# Substitutions in a minibinder against a Flavobacterium IPExxxVDY family protein

The target was an IPExxxVDY family protein from Flavobacterium.

Target sequence: MLDEILQQGHLVLIEDYQFQDGNGSKDKFLIVLNRNDEFAYIIHTLTTSQNKLSLPSDNFGCLVTENIPYFFIQKNTALGENQFSFDKDTFIFFRNNVRKENLASFLKYDESNIVLKEKLPKQFLKRLLKCMLKSNFIDLNIEKELIKIKDQL

Starting binder sequence: MEEFERKVKEYFNGKLEAEVLDEDEQPNGDKLFLLIVFKVEEKDGEKKKIPLGYILALKKPDNIEYAILEGDKPLNEEDIKQLEKVVEILNEVV

Backbone model:
């Protein structure tokens, strides 16, 4: 059931995501940061083909920056009780990437193509939100909501 | 960064173009860049820019470190070499 899948802290895979340019399809991951009865706050992840940055040394954590934080997840790191891991190093960018989505918009996907992969621990979410809130580019209204979420975790 | 974007377009004869999405400075003075790179295709007389991938680059005094991130499609070996050349061009400009 879509409501059970789209819950706070869930890492969700949308399978067979079709791109408008017609050049293939790719599975897309999202994290549900929070939701209510009508809307969800979500963010997408990006995997790497090559990672030669020396900055991230932990299994996951915030990259240090003046104004633009990035969140890093090392490949093959088990993220929760389901032992899900990305098979490639993965980044979460925050500029223009936090979305407030109408929950009804997910009804366009076949239920078999929206898959719960992991229930992320509260500590993971807290670290992600702390990193995100270092950014100067989060919309003020979204920032207020994210602060409330972080404080309740 | 107009110079960087021009040099990328020149090197690839207009078949790849790069844009700087974000530019920031770390507390220690190193410079961080987020780039998007497009493949340029012409179809029915129309120019189309198709995202190839992203580059996260960290310019240090003596070198440049980077990560190549997949866009909407997996990258093959040639794509990675092209994106590494974009990093090399960025390093020459900055």
């Amino acid at each position: 059931m879509l409501d059970e899948i789209l819950q706070q802290g869930h890492l969700v895979l949308i399978e067979d995501y079709q791109f408008q340019d017609g050049n293939g399809s790719k599975d897309k991951f999202l994290i549900v940061l929070n939701r209510n009865d009508e809307f969800a706050y979500i963010i997408h992840t990006l995997t790497t083909s090559q990672n030669k940055l020396s900055l991230p040394s932990d299994n996951f954590g915030c990259l240090v920056t003046e104004n633009i934080p990035y969140f890093f997840i090392q490949k093959n790191t088990a993220l929760g009780e389901n032992q899900f891991s990305f098979d490639k190093d993965t980044f979460i960018f925050f500029r223009n990437n936090v979305r407030k989505e109408n929950l009804a918009s997910f009804l366009k996907y076949d239920e078999s193509n929206i898959v719960l992969k992991e229930k992320l621990p509260k500590q993971f979410l807290k670290r992600l939100l702390k990193c995100m809130l270092k950014s100067n580019f989060i919309d003020l209204n979204i920032e207020k909501e994210l602060i409330k979420i972080k404080d309740q975790l | 960064m107009e110079e960087f974007e021009r040099k990328v377009k020149e090197y690839f004869n207009g078949k790849l173009e790069a844009e700087v999405l974000d530019e920031d400075e770390q507390p220690n003075g190193d410079k961080l860049f987020l780039l998007i790179v497009f493949k340029v295709e012409e179809k029915d007389g129309e120019k189309k820019k198709i995202p190839l991938g992203y580059i996260l680059a960290l310019k240090k005094p003596d070198n440049i470190e980077y990560a190549i991130l997949e866009g909407d499609k997996p990258l093959n070996e040639e794509d990675i070499k092209q994106l590494e050349k974009v990093v090399e061009i960025l390093n020459e400009v900055v």

All structures and binding outcomes described here were computed, not measured.

## E70M

Carrying E70M, the binder was predicted to bind about as well as before. Glutamate had formed salt bridges with target K26 and K88 and hydrogen bonds with T47 and S49. Methionine gave these up but rested against T47 and kept the backbone hydrogen bond to it, suggesting that the charge was dispensable. The starting design remained the parent sequence.

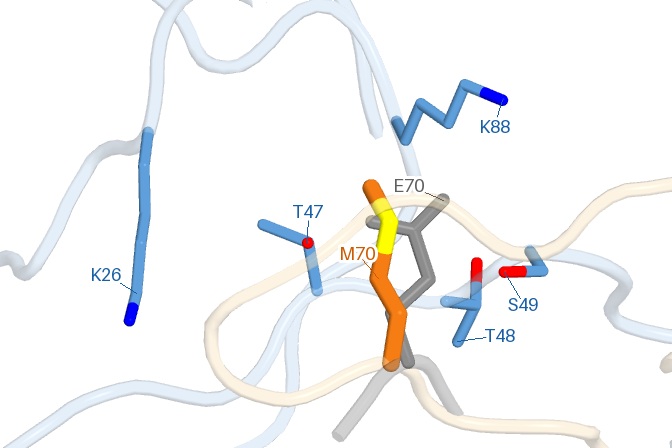
E70M, with the old side chain gray, the new one orange, and target K26, T47, S49 and K88 blue. The close-ups each come from a single predicted structure, whose polar contacts are dashed; a bond that most other predictions lack is treated as absent in the text.

## L58E+L83M

All told, the L58E+L83M mutant bound more strongly in the model and became the parent sequence. Position 58, on strand 3, only grazed target L53 before and after, while position 83, on helix 2, made no lasting target contact. The contacts did not explain the gain.

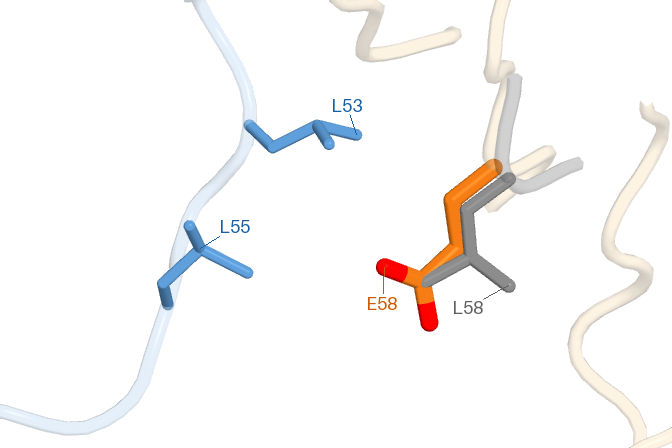
L58E beside target L53 and L55.

## L69Y

The binder with L69Y fell far short of the parent sequence in predicted binding. On strand 4, leucine had nestled against target T48, F91 and F93, whereas the mutant could not be placed reliably. This largely hydrophobic patch probably had no room for tyrosine's ring and hydroxyl.

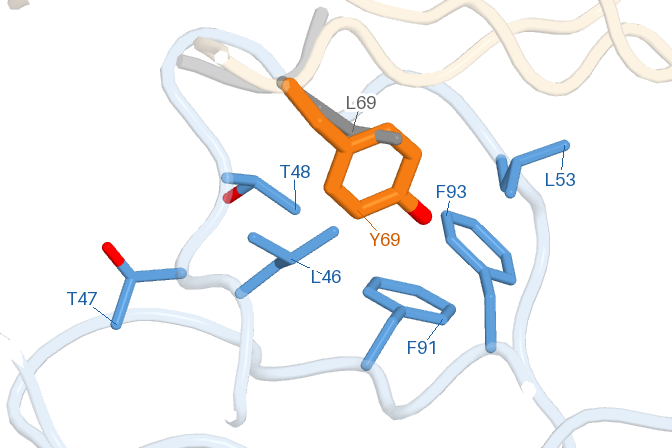
L69Y with target T48, F91 and F93.

## D24K+L56F+E70H

By the model's reckoning, D24K+L56F+E70H was a far weaker binder than the parent sequence. On strand 1, lysine lost aspartate's hydrogen bonds to target T65 and the backbone of E66, N67 and I68. Binder D22 also lost its salt bridge to target R95. Binder F56 kept leucine's partners, while H70 held on to target T47 and S49 without the salt bridges. Losing the loop hydrogen bonds was a plausible cause, though the substitutions were not separated.

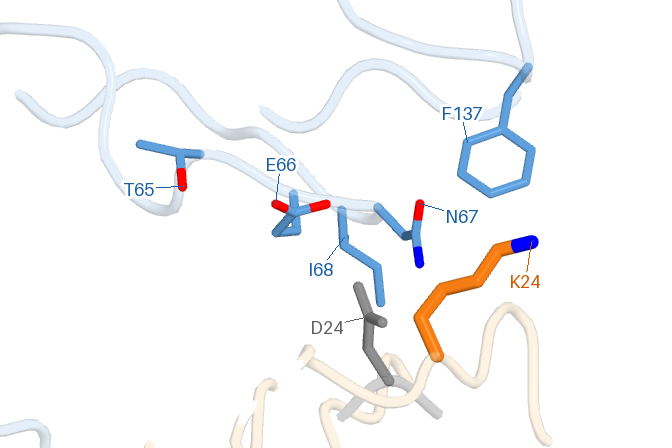
D24K with target T65, E66, N67, I68 and F137.

## A67V+L69Y+L75N

With A67V+L69Y+L75N in place, predicted binding was weaker than for the parent sequence. The binder sat differently: position 67 left target N51, L53 and F91 for I68, R95 and F137, and tyrosine 69 met target T65, I68, Y70 and F93. Loop position 75 lost a faint contact with target S49. The bulkier strand 4 may no longer have fitted its original site.

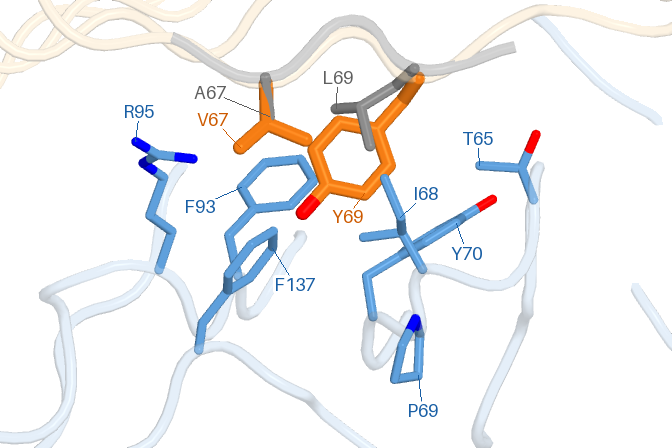
L69Y and A67V near target I68, Y70, F93 and R95, with the old binder laid onto the new pose.

## D22E+E65P

Given D22E+E65P, the binder was expected to bind less readily. The longer side chain at 22 touched target I68, R95 and F137 but lost the R95 salt bridge. Proline 65 dropped the hydrogen bonds to target S54, and neighboring binder Y66 lost its backbone bond to target L53. Proline restricts the backbone and may have distorted strand 4, although either substitution could have been responsible.

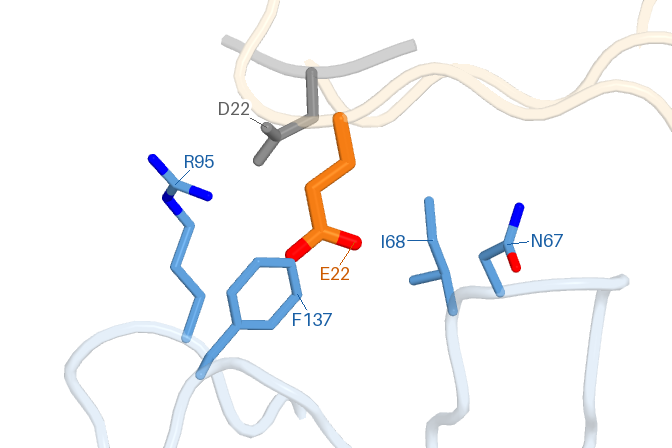
D22E with target I68, R95 and F137.

## I68Q+L69S

Overall, the I68Q+L69S mutant was computed to bind more weakly. Binder I68 had paired with the backbone of target S49 and Q50. In the mutant's altered pose, glutamine merely brushed target N67 and I68, and serine lay against target I68, having left F91 and F93. Removing leucine's hydrophobic anchor may have released the strand.

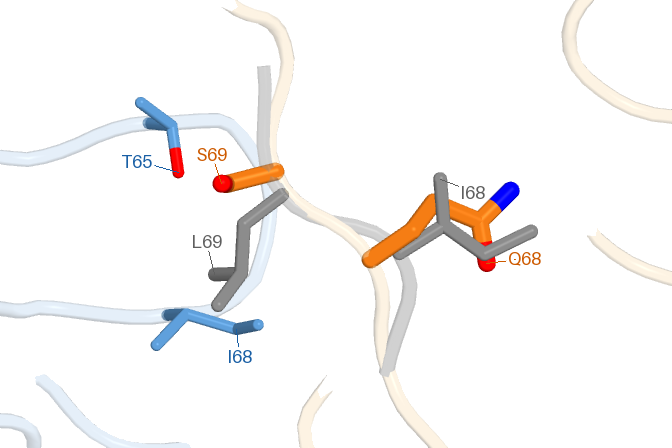
L69S and I68Q near target T65 and I68, with the old binder laid onto the new pose.

## L34F+A67L

The binder with L34F+A67L was predicted to underperform the parent sequence by a wide margin. Position 34, on strand 2, kept target F93 but lost I68. Leucine 67 retained alanine's partners, target N51, L53 and F91, yet binder L56 lost touch with L53 and F91. Added bulk at either position may have wedged the hydrophobic surfaces apart.

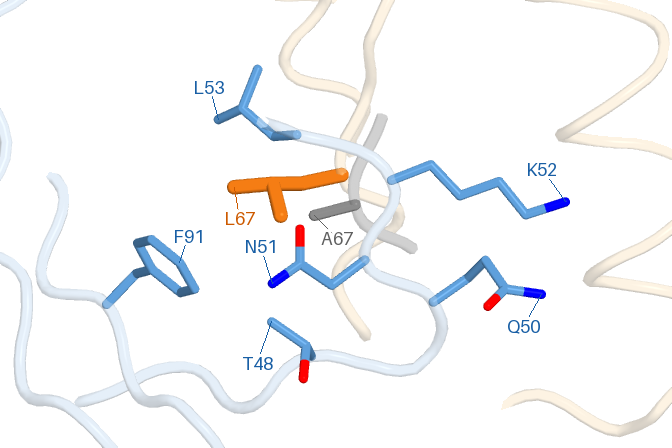
A67L with target N51, L53 and F91.

## F33L+A67G

The model judged F33L+A67G a weaker binder than the parent sequence. Position 33 lost only a glancing contact with target I68. Glycine 67 lost target F91 and just skimmed Q50 through L53. Alanine's methyl group probably filled a small space and steadied the strand, though F33L could also have contributed.

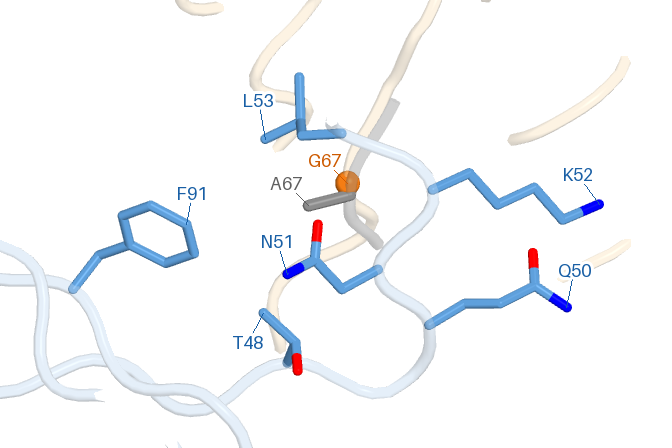
A67G with target Q50, N51, K52, L53 and F91.

## P51K+P61K+P74S

With P51K+P61K+P74S in place, modelled binding was stronger, and this mutant became the parent sequence. Position 51 on strand 3 and position 61 in a loop had no persistent target contact before or after. Loop position 74 shifted a marginal contact from target S25 to K26. Replacing prolines may have relaxed the binder's backbone, but the contacts offered no explanation.

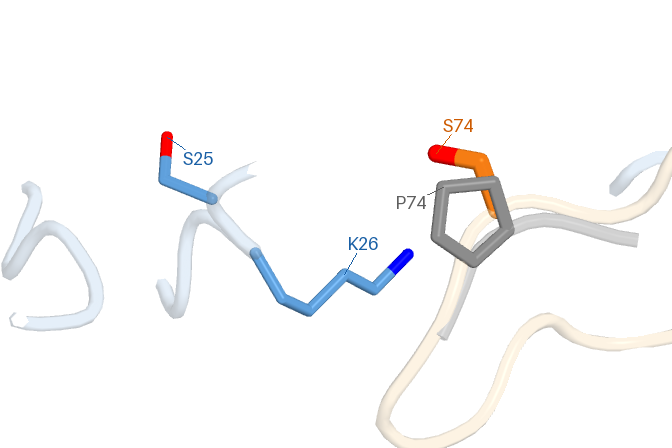
P74S beside target S25 and K26.

## E58A+I68L+L69Q

Bearing E58A+I68L+L69Q, the binder was predicted to bind far less readily. Position 58 stayed peripheral, and leucine 68 preserved the backbone pairing with target S49 and Q50. Glutamine 69 still reached target T48, F91 and F93 but lost L46. Burying a polar amide against aromatic rings was the likeliest cost, although L69Q was not tested alone.

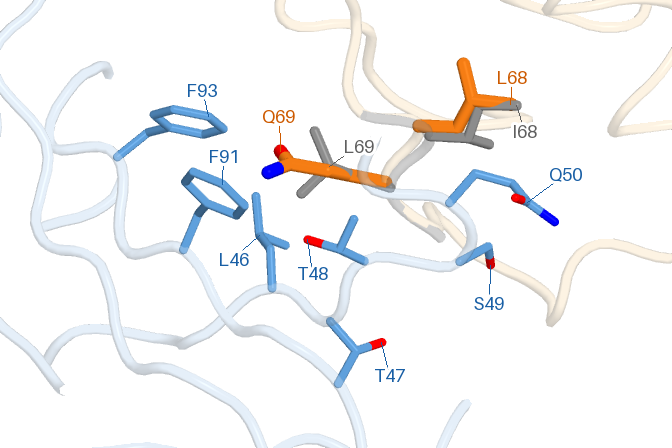
L69Q and I68L with target L46, T48, S49, Q50, F91 and F93.

## Q26L

On balance, the Q26L mutant was computed to bind more strongly and became the parent sequence. On strand 1, glutamine had lightly touched target L63 and T65, and leucine grazed only T65. Nearby, binder D22 gained a contact with target N67, while binder D24 gained a hydrogen bond to N67 and stopped leaning on target I68. The benefit may therefore have been indirect.

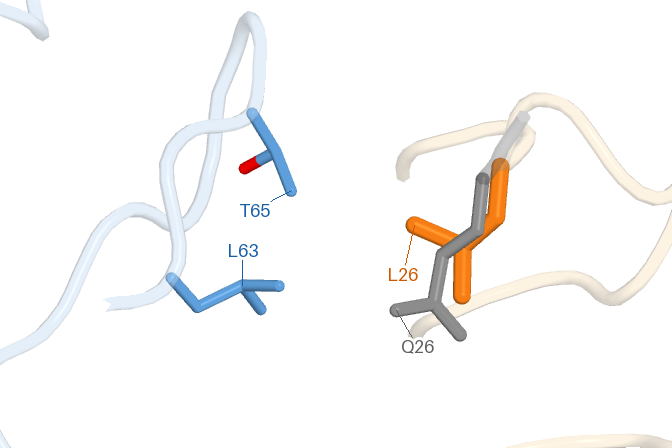
Q26L beside target L63 and T65.

## N13G+E23F+A67K

The binder with N13G+E23F+A67K trailed far behind the parent sequence in predicted binding. No dependable pose emerged. Previously, binder N13 had made no stable target contact, the backbone of E23 had bonded to target N67, and A67 had fitted against target N51 and L53. A long, charged lysine probably suited that tight site poorly, but the other substitutions could not be excluded.

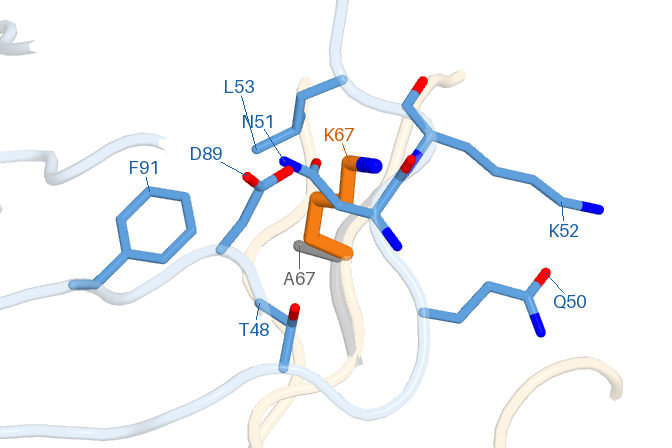
A67K near target N51, L53 and F91, with the mutant laid onto the earlier design's pose.

## D24T

According to the model, D24T was a much weaker binder than the parent sequence. Aspartate had hydrogen-bonded to target T65 and N67 and to the backbone of N67 and I68. Threonine simply rested against I68, and binder D22 and E23 lost their hold on target N67. As with lysine earlier, the hydrogen bonds vanished, suggesting that this loop favored a carboxylate despite the nearby negative charge of target E66.

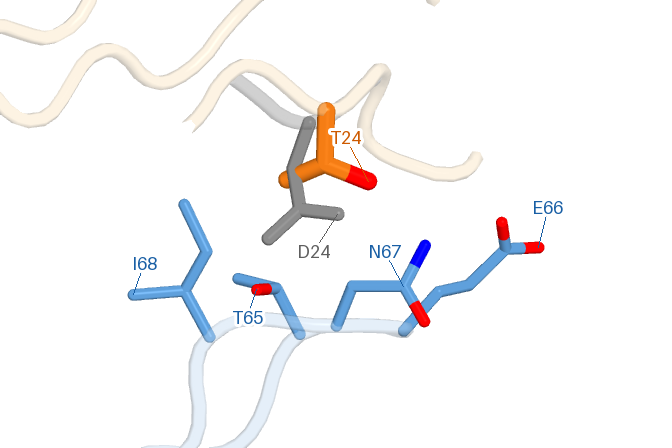
D24T with target T65, E66, N67 and I68.

## L56V

With L56V in place, predicted binding was far weaker than for the parent sequence. From strand 3, leucine had spanned target L53, Y70, F91 and F93, whereas valine reached only L53 and F93. Though also hydrophobic, it was apparently too short to cover the aromatic patch.

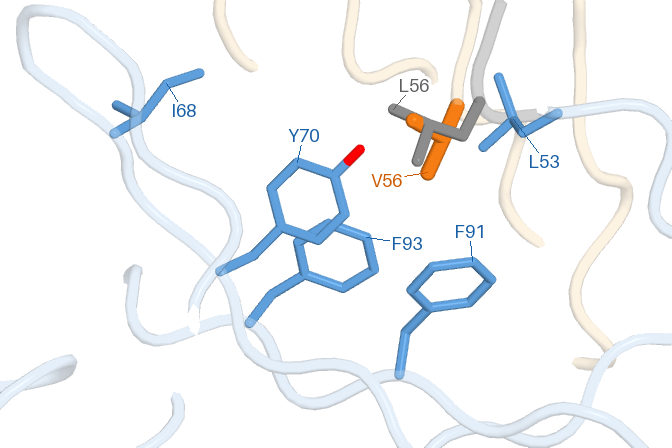
L56V with target L53, Y70, F91 and F93.

## Q26L+P51K+L58E+P61K+P74S+L83M

The best design carried these six substitutions and was predicted to bind far better than the start, with a confidently modelled interface.

Final binder sequence: MEEFERKVKEYFNGKLEAEVLDEDELPNGDKLFLLIVFKVEEKDGEKKKIKLGYILAEKKKDNIEYAILEGDKSLNEEDIKQMEKVVEILNEVV

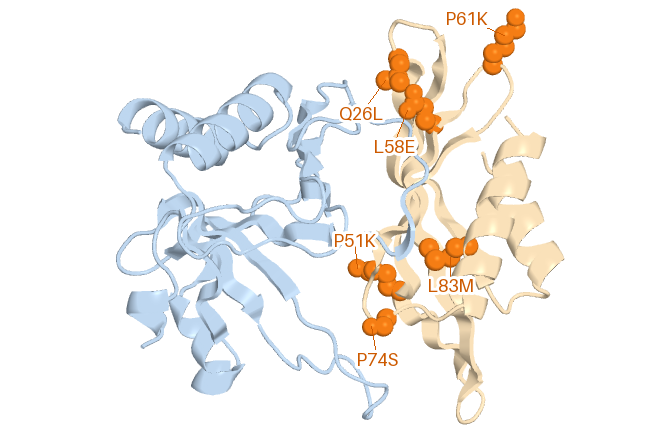
The final complex, with the target pale blue, the binder pale orange and the substituted side chains as orange spheres.

## What this target wanted from a binder

The predictions favored a binder whose strand 4 paired with the backbone of the target's T47–L53 stretch through Y66, I68 and E70. They also favored closely fitted aliphatic side chains: leucine at 56 and 69 against the patch around target F91 and F93, and alanine at 67 beside target L53. Aspartate at 24 held the target's T65–I68 loop. Binder D22 and E65 added polar links to target R95 and S54, though they were only tested together, and the charge at 70 appeared optional.

The predictions argued against shortening L56, replacing D24, or putting tyrosine at 69. Combined substitutions also cautioned against polar residues at 69, anything larger or smaller than alanine at 67, and proline at 65. Every predicted gain came from positions with little or no target contact, with the central side chains left unchanged.